Changing an antibody against a bacterial helix-turn-helix domain

The target is an AraC/XylS-type helix-turn-helix domain, a fold typical of bacterial transcription regulators, from a Paenibacillus riograndensis protein.

Target sequence: MDPEELATSLETVKWKLESPNSPYIPAHTARLLRRMEKAKLLLETTEMKIYEIADAVGYMELDWFYKKFKEYTGTSANEYRKQ

Starting antibody Fv: VH: EVQLQESGPSLVKPSQTLSLTCSVTGDSVTSGLWSWIRKFPGNKLEYMGYILIIGNTGYHPSLKSRISITRDTSKNQYYLQLNSVTTEDTATYYCASSIGEVWGAGTTVTVSS VL: DIVLTQSPATLSVTPGDSVSLSCRASQSVDIMLHWYQQKSHESPRLLIKYAKTLESGIPSRFSGSGSGTDFTLSINSVETEDFGMYFCQQSNTRLTTFGGGTKLEIK

Predicted starting complex, target first:
Amino acid sequence: MDPEELATSLETVKWKLESPNSPYIPAHTARLLRRMEKAKLLLETTEMKIYEIADAVGYMELDWFYKKFKEYTGTSANEYRKQ
Amino acid sequence: EVQLQESGPSLVKPSQTLSLTCSVTGDSVTSGLWSWIRKFPGNKLEYMGYILIIGNTGYHPSLKSRISITRDTSKNQYYLQLNSVTTEDTATYYCASSIGEVWGAGTTVTVSS
Amino acid sequence: DIVLTQSPATLSVTPGDSVSLSCRASQSVDIMLHWYQQKSHESPRLLIKYAKTLESGIPSRFSGSGSGTDFTLSINSVETEDFGMYFCQQSNTRLTTFGGGTKLEIK
């Protein structure tokens, strides 16, 4: 992901979290956002298997990837890719 | 340890608005997906809707015109508002995390004159 | 909407019997199928996630299988504490849906 695109996404999340004036985004939140945005890009631009994407974005357990992707996007990785 | 607790009225009159609160402890209301689910008499479960990490919401199509899910990050709570209720909205209402790893205890709401 | 059809609606058994509960989806939900138990006066409890992964703290007599449209929850040697309602849930789509439930009761 382009660093500038990531920064824009993080600012949008910060505003939606009702902390628009806070300069702080917790490290764990920033990591989640980077991983999920990278996962979305890989789903959109490659034919990688879901488990390969989970590994590439840093998830050791596939169940954790399924959980976080659903929590971030509202849908499964397979359904996301069909869009 | 994540815990969820529902609060709100147990009796609502037809045509009024049902408002429920879910208090979240052990996790942030902004770090996961949070949902409302209800169980009707007869043991039928209905997924009502959710609020995502980024604040976007999704709703059951049959409820879309009268449901609202919001959150308050300073209180670590999220809310259900269901407008124009009828007796068919009588159910036990649950808040739940993500796919349902953690559920609240549930609150029974009766819609009756 | 993805319809989940659970069968049978009621299953009457004696403790010690082994049973299987069915959940069929109207279209593929991949492995995004979860199983819950709900006993009287309790909230639902997650048993199996992602078709076959046993949730922490759930006894090993529970197991799940299937993918796509046909899913099974198996209980090997039912115990008296297992009686209650069982629901399947799919999380594949934005509108998460539940099955109608199977009541497991003592014969």

The site centers on the target's helical residues D63, Y66, K67, K70, E71, Y72 and T73, continues through the G74–S76 loop to N78 and E79, and takes in K16, L32 and L33. Antibody residues carry HC or LC for heavy or light chain, numbered sequentially along each, and residues without a prefix are the target's.

All structures and outcomes here come from computer modelling, with no assay behind them. Each variant is built on and compared with the baseline, the best design up to that point.

1. Would HC L52N with LC M32F count as affinity-maturing in the model? No, predicted affinity erodes. In the baseline, HC L52 of CDR-H2 rests against T73 and G74, while LC M32 of CDR-L1 lies against Y66 and S76. One change makes a greasy contact polar, and the other swaps a flexible side chain for a rigid ring. The variant has no reliable placement on the target, and this pair alone cannot apportion the loss.

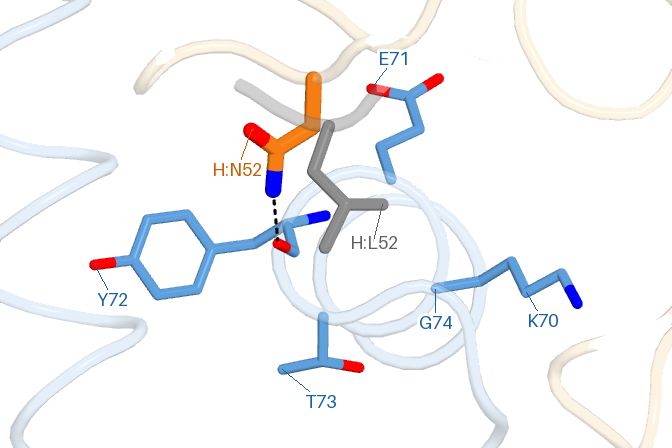
HC L52N beside target K70 to G74, with the old side chain gray, the new one orange and target residues blue. The close-ups each come from a single predicted structure, whose polar contacts are dashed; only those that persist from model to model count as bonds in the text.

2. How does HC L52N alone look for predicted binding? Very poor: it deteriorates sharply, and the model again cannot settle on a complex. Asparagine is close to leucine in size, but its amide needs hydrogen-bond partners once shielded from water. The surface at T73 and G74 probably suits a nonpolar cover better.

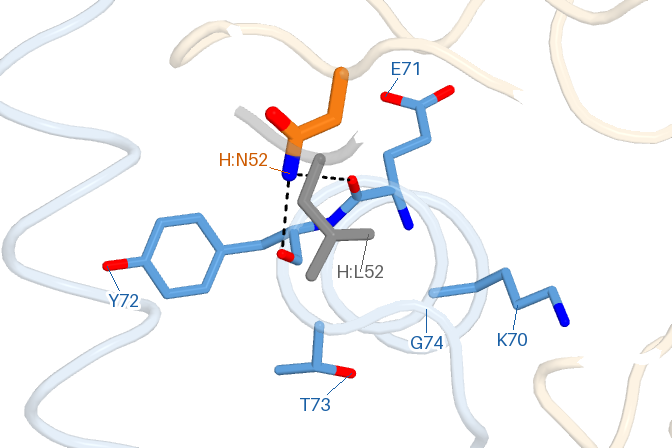
HC L52N with target K70, E71, Y72, T73 and G74.

3. Does HC L52T/N56R make the modelled association less stable? Yes, much less, and no dependable structure emerges. Threonine offers less nonpolar surface to T73 and G74 than leucine does. Arginine replaces HC N56, which hydrogen-bonds to K16, and could bring a positive charge near that lysine. Either change might be responsible.

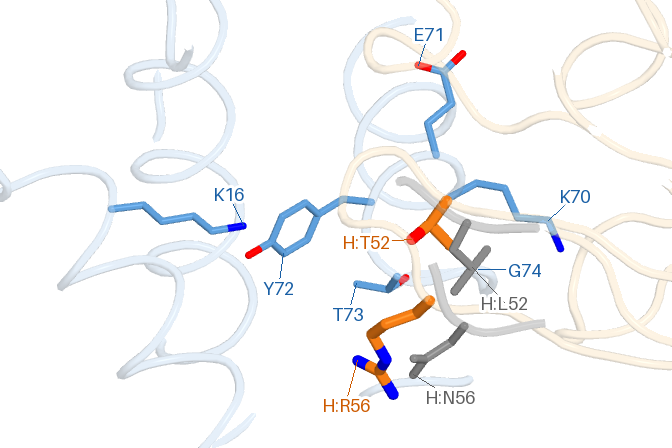
HC L52T/N56R with target K16 and K70 to G74.

4. Is LC T53K predicted to mature affinity? No, it erodes it severely. LC T53, in CDR-L2, hydrogen-bonds to D63. A lysine looks like a natural partner for that aspartate, yet the variant cannot be placed with confidence. Perhaps the long side chain fits badly where a short hydroxyl reaches comfortably.

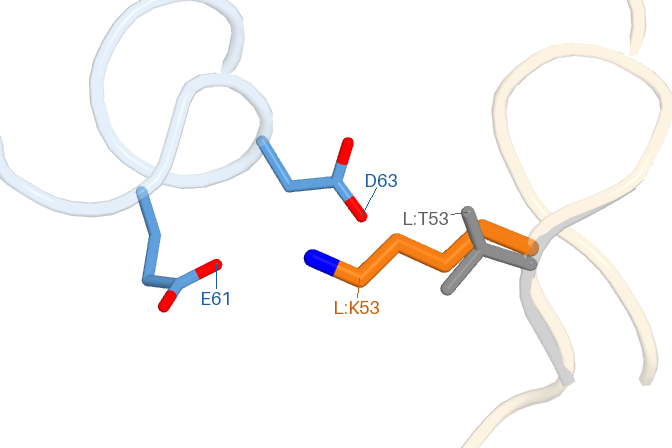
LC T53K, laid onto the earlier design's pose, near target E61 and D63.

5. How does LC L95I look for binding in the model? Promising: predicted binding improves, and this becomes the baseline. Neither side chain at this CDR-L3 position keeps steady contact with the target. Nearby, LC N92 loses its backbone-to-backbone hydrogen bond with S76, and LC T93 loses its contact with E79, so the contacts do not explain the gain. Isoleucine branches closer to the backbone and may subtly reshape the loop.

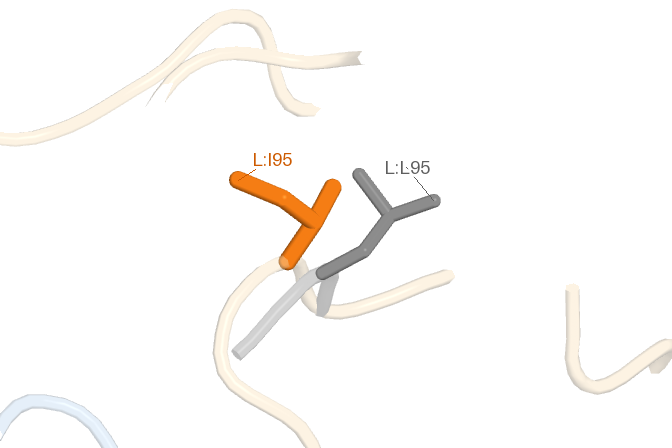
LC L95I, with no target residue close enough to be drawn.

6. Does LC I31T destabilize the predicted association? Yes, greatly. LC I31 in CDR-L1 sits against the ring of Y66, which the smaller, more polar threonine only grazes. The antibody shifts, separating LC M32 from S76 and LC N92 from E79. A hydrophobic side chain here may help seat the light chain as a whole.

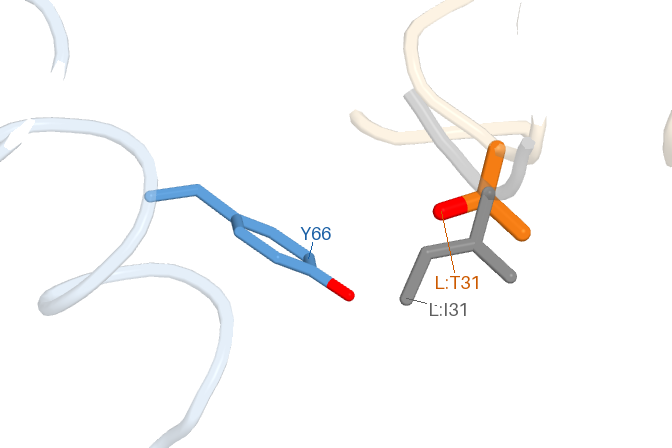
LC I31T next to target Y66.

7. Would HC L52N with LC R94Y be an affinity-maturing combination, as modelled? No, predicted affinity falls steeply. LC R94, in CDR-L3, hydrogen-bonds to the T73 backbone, so both changes affect the same stretch of target. No trustworthy complex results. Since HC L52N does comparable damage alone, this says little about the tyrosine.

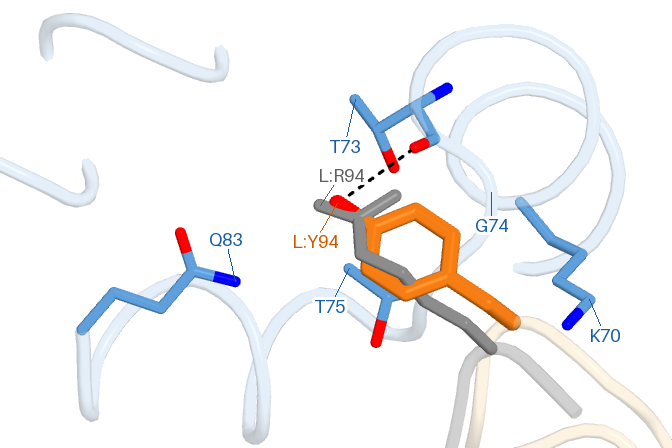
LC R94Y with target K70, T73, G74, T75 and Q83.

8. What is the outlook for predicted binding with LC T96D? Promising: it improves, and the change joins LC L95I in the baseline. The threonine in CDR-L3 only brushes K70, whereas aspartate forms a salt bridge with it. LC N92 also recovers its backbone-to-backbone bond with S76. K70 is already hydrogen-bonded by the backbone of this loop, and giving its positive charge an acidic partner is the likely source of the gain.

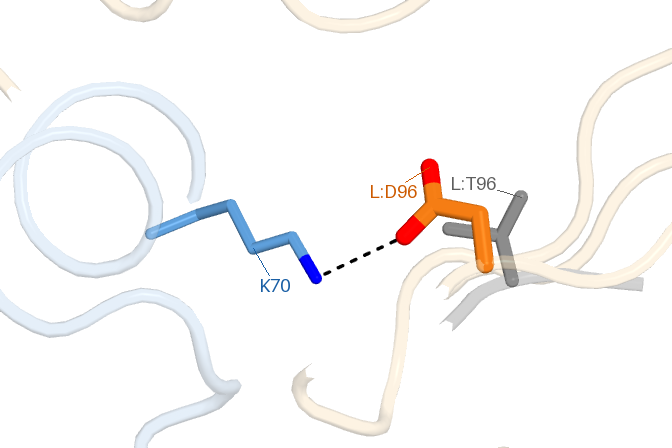
LC T96D next to target K70.

9. On this baseline, does HC L52N make the computed association less stable? Yes, far less. This time there is a structure to inspect, in which the asparagine trades leucine's contact with T73 and G74 for a hydrogen bond to the Y72 backbone. HC I53 moves from E71 to Y72, and HC L33 loses touch with K70. LC D30 gains a hydrogen bond to Y66 and LC Y50 a contact with K67, but these apparently cannot repay the disturbed heavy-chain packing.

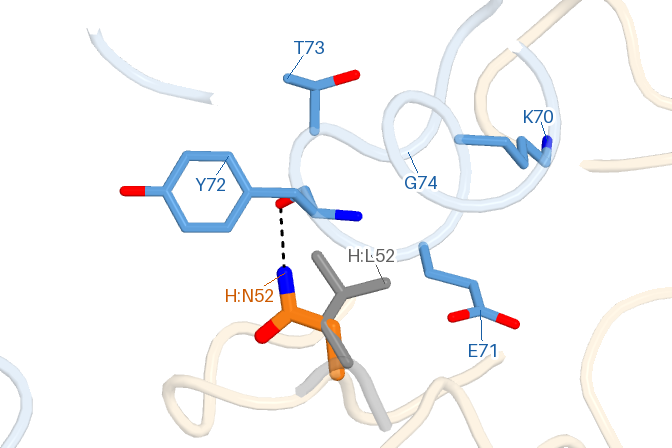
HC L52N shown against target K70 to G74.

10. Is HC L33Y/S98R expected to mature affinity? No, it erodes it heavily, leaving no convincing bound arrangement. HC L33 in CDR-H1 leans on K70 and E71, and HC S98 in CDR-H3 hydrogen-bonds to E71. Arginine could in principle pair with that glutamate, but both replacements are larger. Crowding is plausible, though neither change is tested alone.

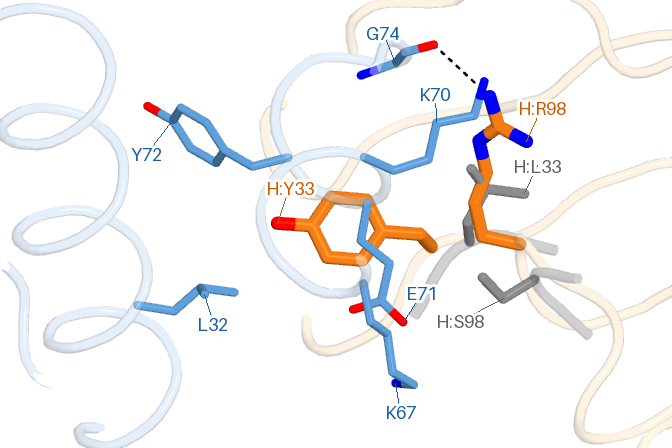
HC L33Y/S98R with target L32, K67, K70, E71, Y72 and G74.

11. How does HC Y50M with LC S91Y look for predicted binding? Unremarkable: it is about unchanged, so the baseline stays. HC position 50 only skims G74 with either side chain. LC position 91 bonds to K70 through its backbone, which tyrosine can also do. Elsewhere, HC I99 meets K70, and LC Y50 leaves Y66 and bonds to the D63 backbone. The hydrogen bonds from LC T53 to D63 and LC N92 to T75 disappear. These gains and losses may roughly cancel.

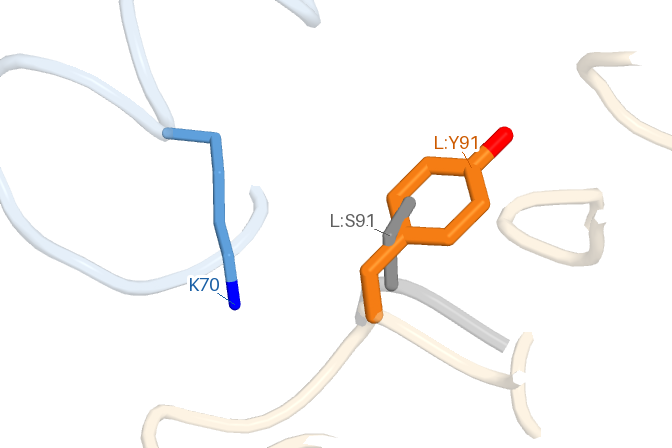
LC S91Y next to target K70.

12. Does HC G32F lower the modelled stability of the association? Yes, it becomes less stable. Glycine in CDR-H1 hardly reaches E71, while phenylalanine makes real contact, so added contact does not account for the result. The ring may be a poor neighbor for a charged carboxylate, or the loop may need glycine's backbone freedom.

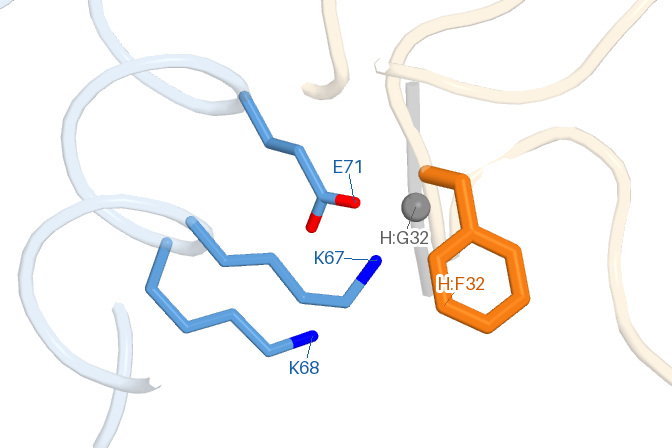
HC G32F with target K67, K68 and E71.

13. Would LC Y50L/S91T mature affinity in the prediction? No, it erodes it. Leucine in CDR-L2 still touches D63 and Y66, and threonine keeps the backbone bond to K70. The visible loss is on the other chain, where HC I53 gives up a backbone hydrogen bond with E71. Leucine may cover the surface less well than a flat ring, or threonine may strain CDR-L3, but the contacts do not decide between them.

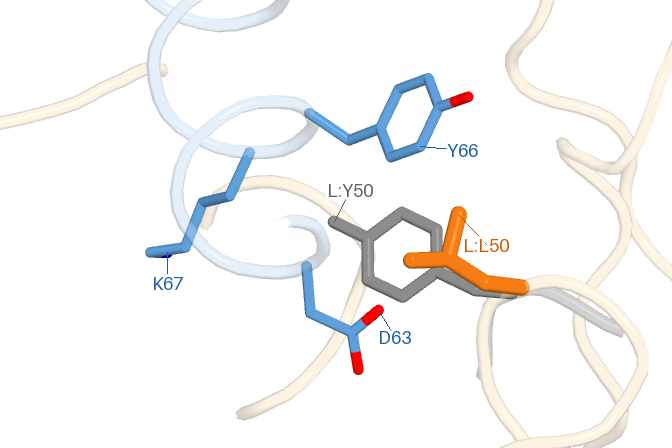
LC Y50L with target D63, Y66 and K67.

14. What does LC I31L do for computed binding? Little: it is essentially unchanged, and the change is not kept. Leucine touches Y66 more lightly than isoleucine does. So does the threonine of variant 6, which fares much worse. Retaining hydrophobic bulk here therefore seems to matter more than close contact with the ring.

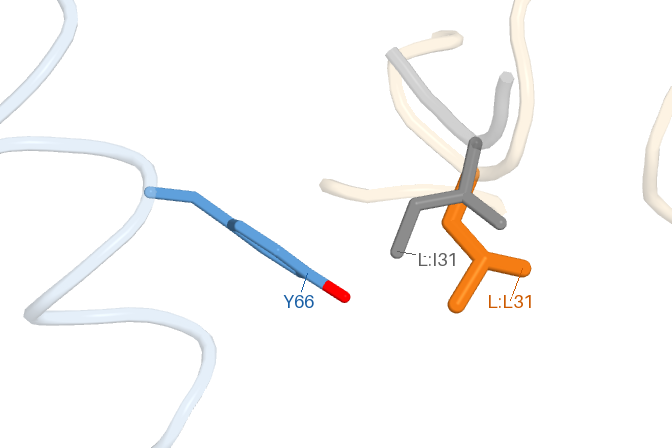
LC I31L next to target Y66.

15. Is the predicted association less stable with LC R94T? No, stability is about the same, and the baseline keeps its arginine. Threonine loses the hydrogen bond to the T73 backbone and makes only glancing contact with K70, G74 and T75. Meanwhile HC N56 bonds to K16 and LC Y50 touches K67. The arginine's bond appears dispensable, or at least easily compensated.

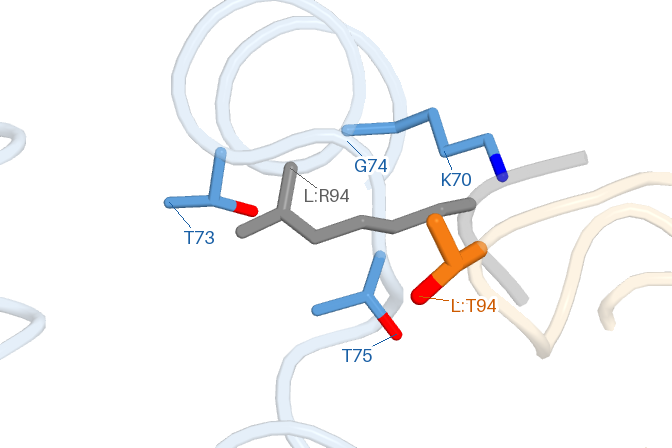
LC R94T with target K70, T73, G74 and T75.

16. Would HC E101D with LC N92L count as affinity-maturing in the model? Yes, predicted affinity matures, and both changes enter the baseline. The shorter acid in CDR-H3 retains the salt bridge with K67. Leucine in CDR-L3 gives up asparagine's side-chain hydrogen bonds to S76 and E79, but keeps the backbone bonds to T75 and S76 and nestles against N78 as well as E79. The antibody shifts, and HC I53 loses its backbone bond with E71. Broader packing or a less floppy salt bridge could help, but neither change can be credited separately.

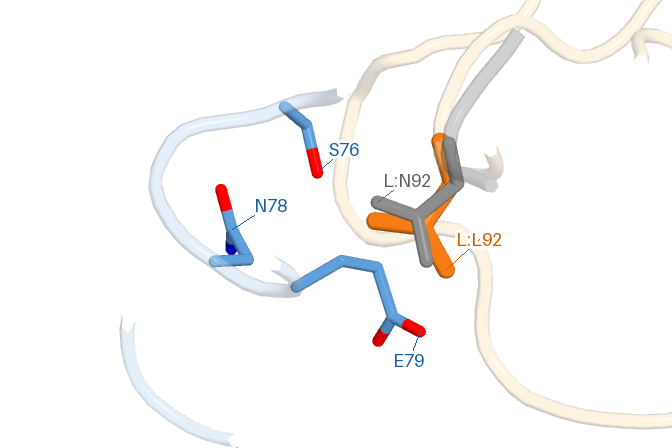
LC N92L with target S76, N78 and E79.

17. How does HC L52T with LC M32D look for modelled binding? Very poor: it deteriorates drastically, and the binding arrangement becomes uncertain. The changes remove leucine from T73 and G74 and put a charge where methionine lies against Y66. Both sacrifice nonpolar contact, which is a plausible cause, though their shares are unknown.

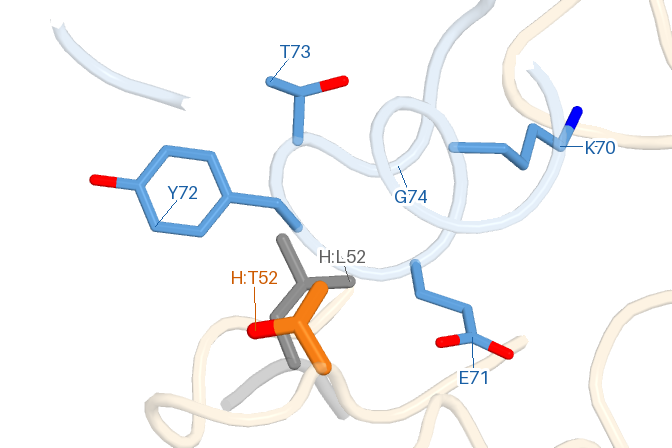
HC L52T with target K70 to G74.

18. Does LC T53S make the computed association less stable? No, stability is much the same, and the baseline stands. Serine preserves the hydrogen bond to D63, although LC L92 loses its backbone bond to T75. Threonine's methyl group seems unnecessary. Together with variant 4, this suggests that the position suits a short side chain.

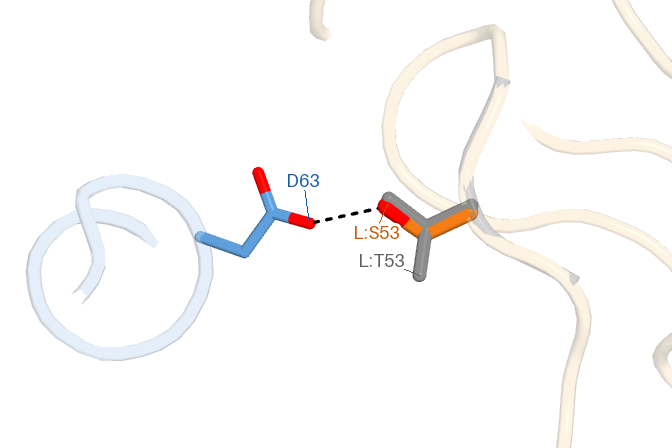
LC T53S next to target D63, with the old binder laid onto the new pose.

The best design overall is variant 16, which carries HC E101D and LC N92L/L95I/T96D. It is predicted to bind far better than the starting antibody, with moderate confidence in the modelled interface.

Final sequence: VH: EVQLQESGPSLVKPSQTLSLTCSVTGDSVTSGLWSWIRKFPGNKLEYMGYILIIGNTGYHPSLKSRISITRDTSKNQYYLQLNSVTTEDTATYYCASSIGDVWGAGTTVTVSS VL: DIVLTQSPATLSVTPGDSVSLSCRASQSVDIMLHWYQQKSHESPRLLIKYAKTLESGIPSRFSGSGSGTDFTLSINSVETEDFGMYFCQQSLTRIDTFGGGTKLEIK

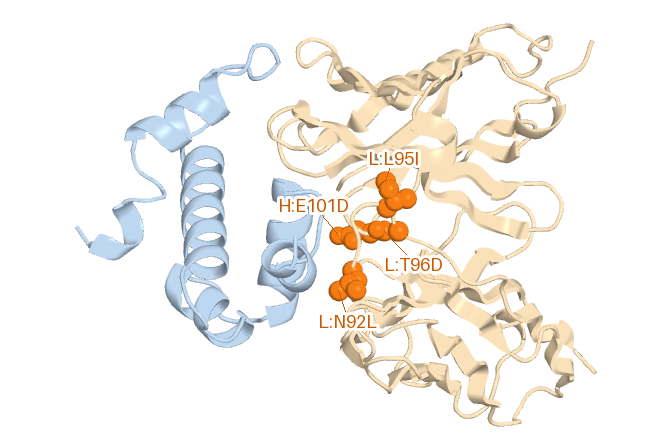
The final complex, with the target pale blue, the antibody pale orange and side chains that differ from the start as orange spheres.

For this target, the predictions favor acidic partners for the lysines of the site: aspartate at LC 96 for K70, and an acid at HC 101 for K67. They also favor nonpolar cover, with leucine at HC 52 over T73 and G74, and isoleucine or leucine at LC 31 near Y66. The best design retains LC M32 and LC Y50 beside Y66, and HC L33 and HC S98 at E71, although these are only ever changed in pairs.

CDR-L3 holds K70, T75 and S76 largely through its backbone, which may be why its side chains have some latitude. The favored loop has leucine at LC 92 and isoleucine at LC 95, while LC 94 accepts threonine. Facing D63, either threonine or serine serves at LC 53.

The predictions argue against polar replacements at HC 52 and LC 31, lysine at LC 53, and added bulk around E71 from HC 32 or from HC 33 and HC 98 together. An opposite charge or an extra contact appears to help only when it fits the packing already in place.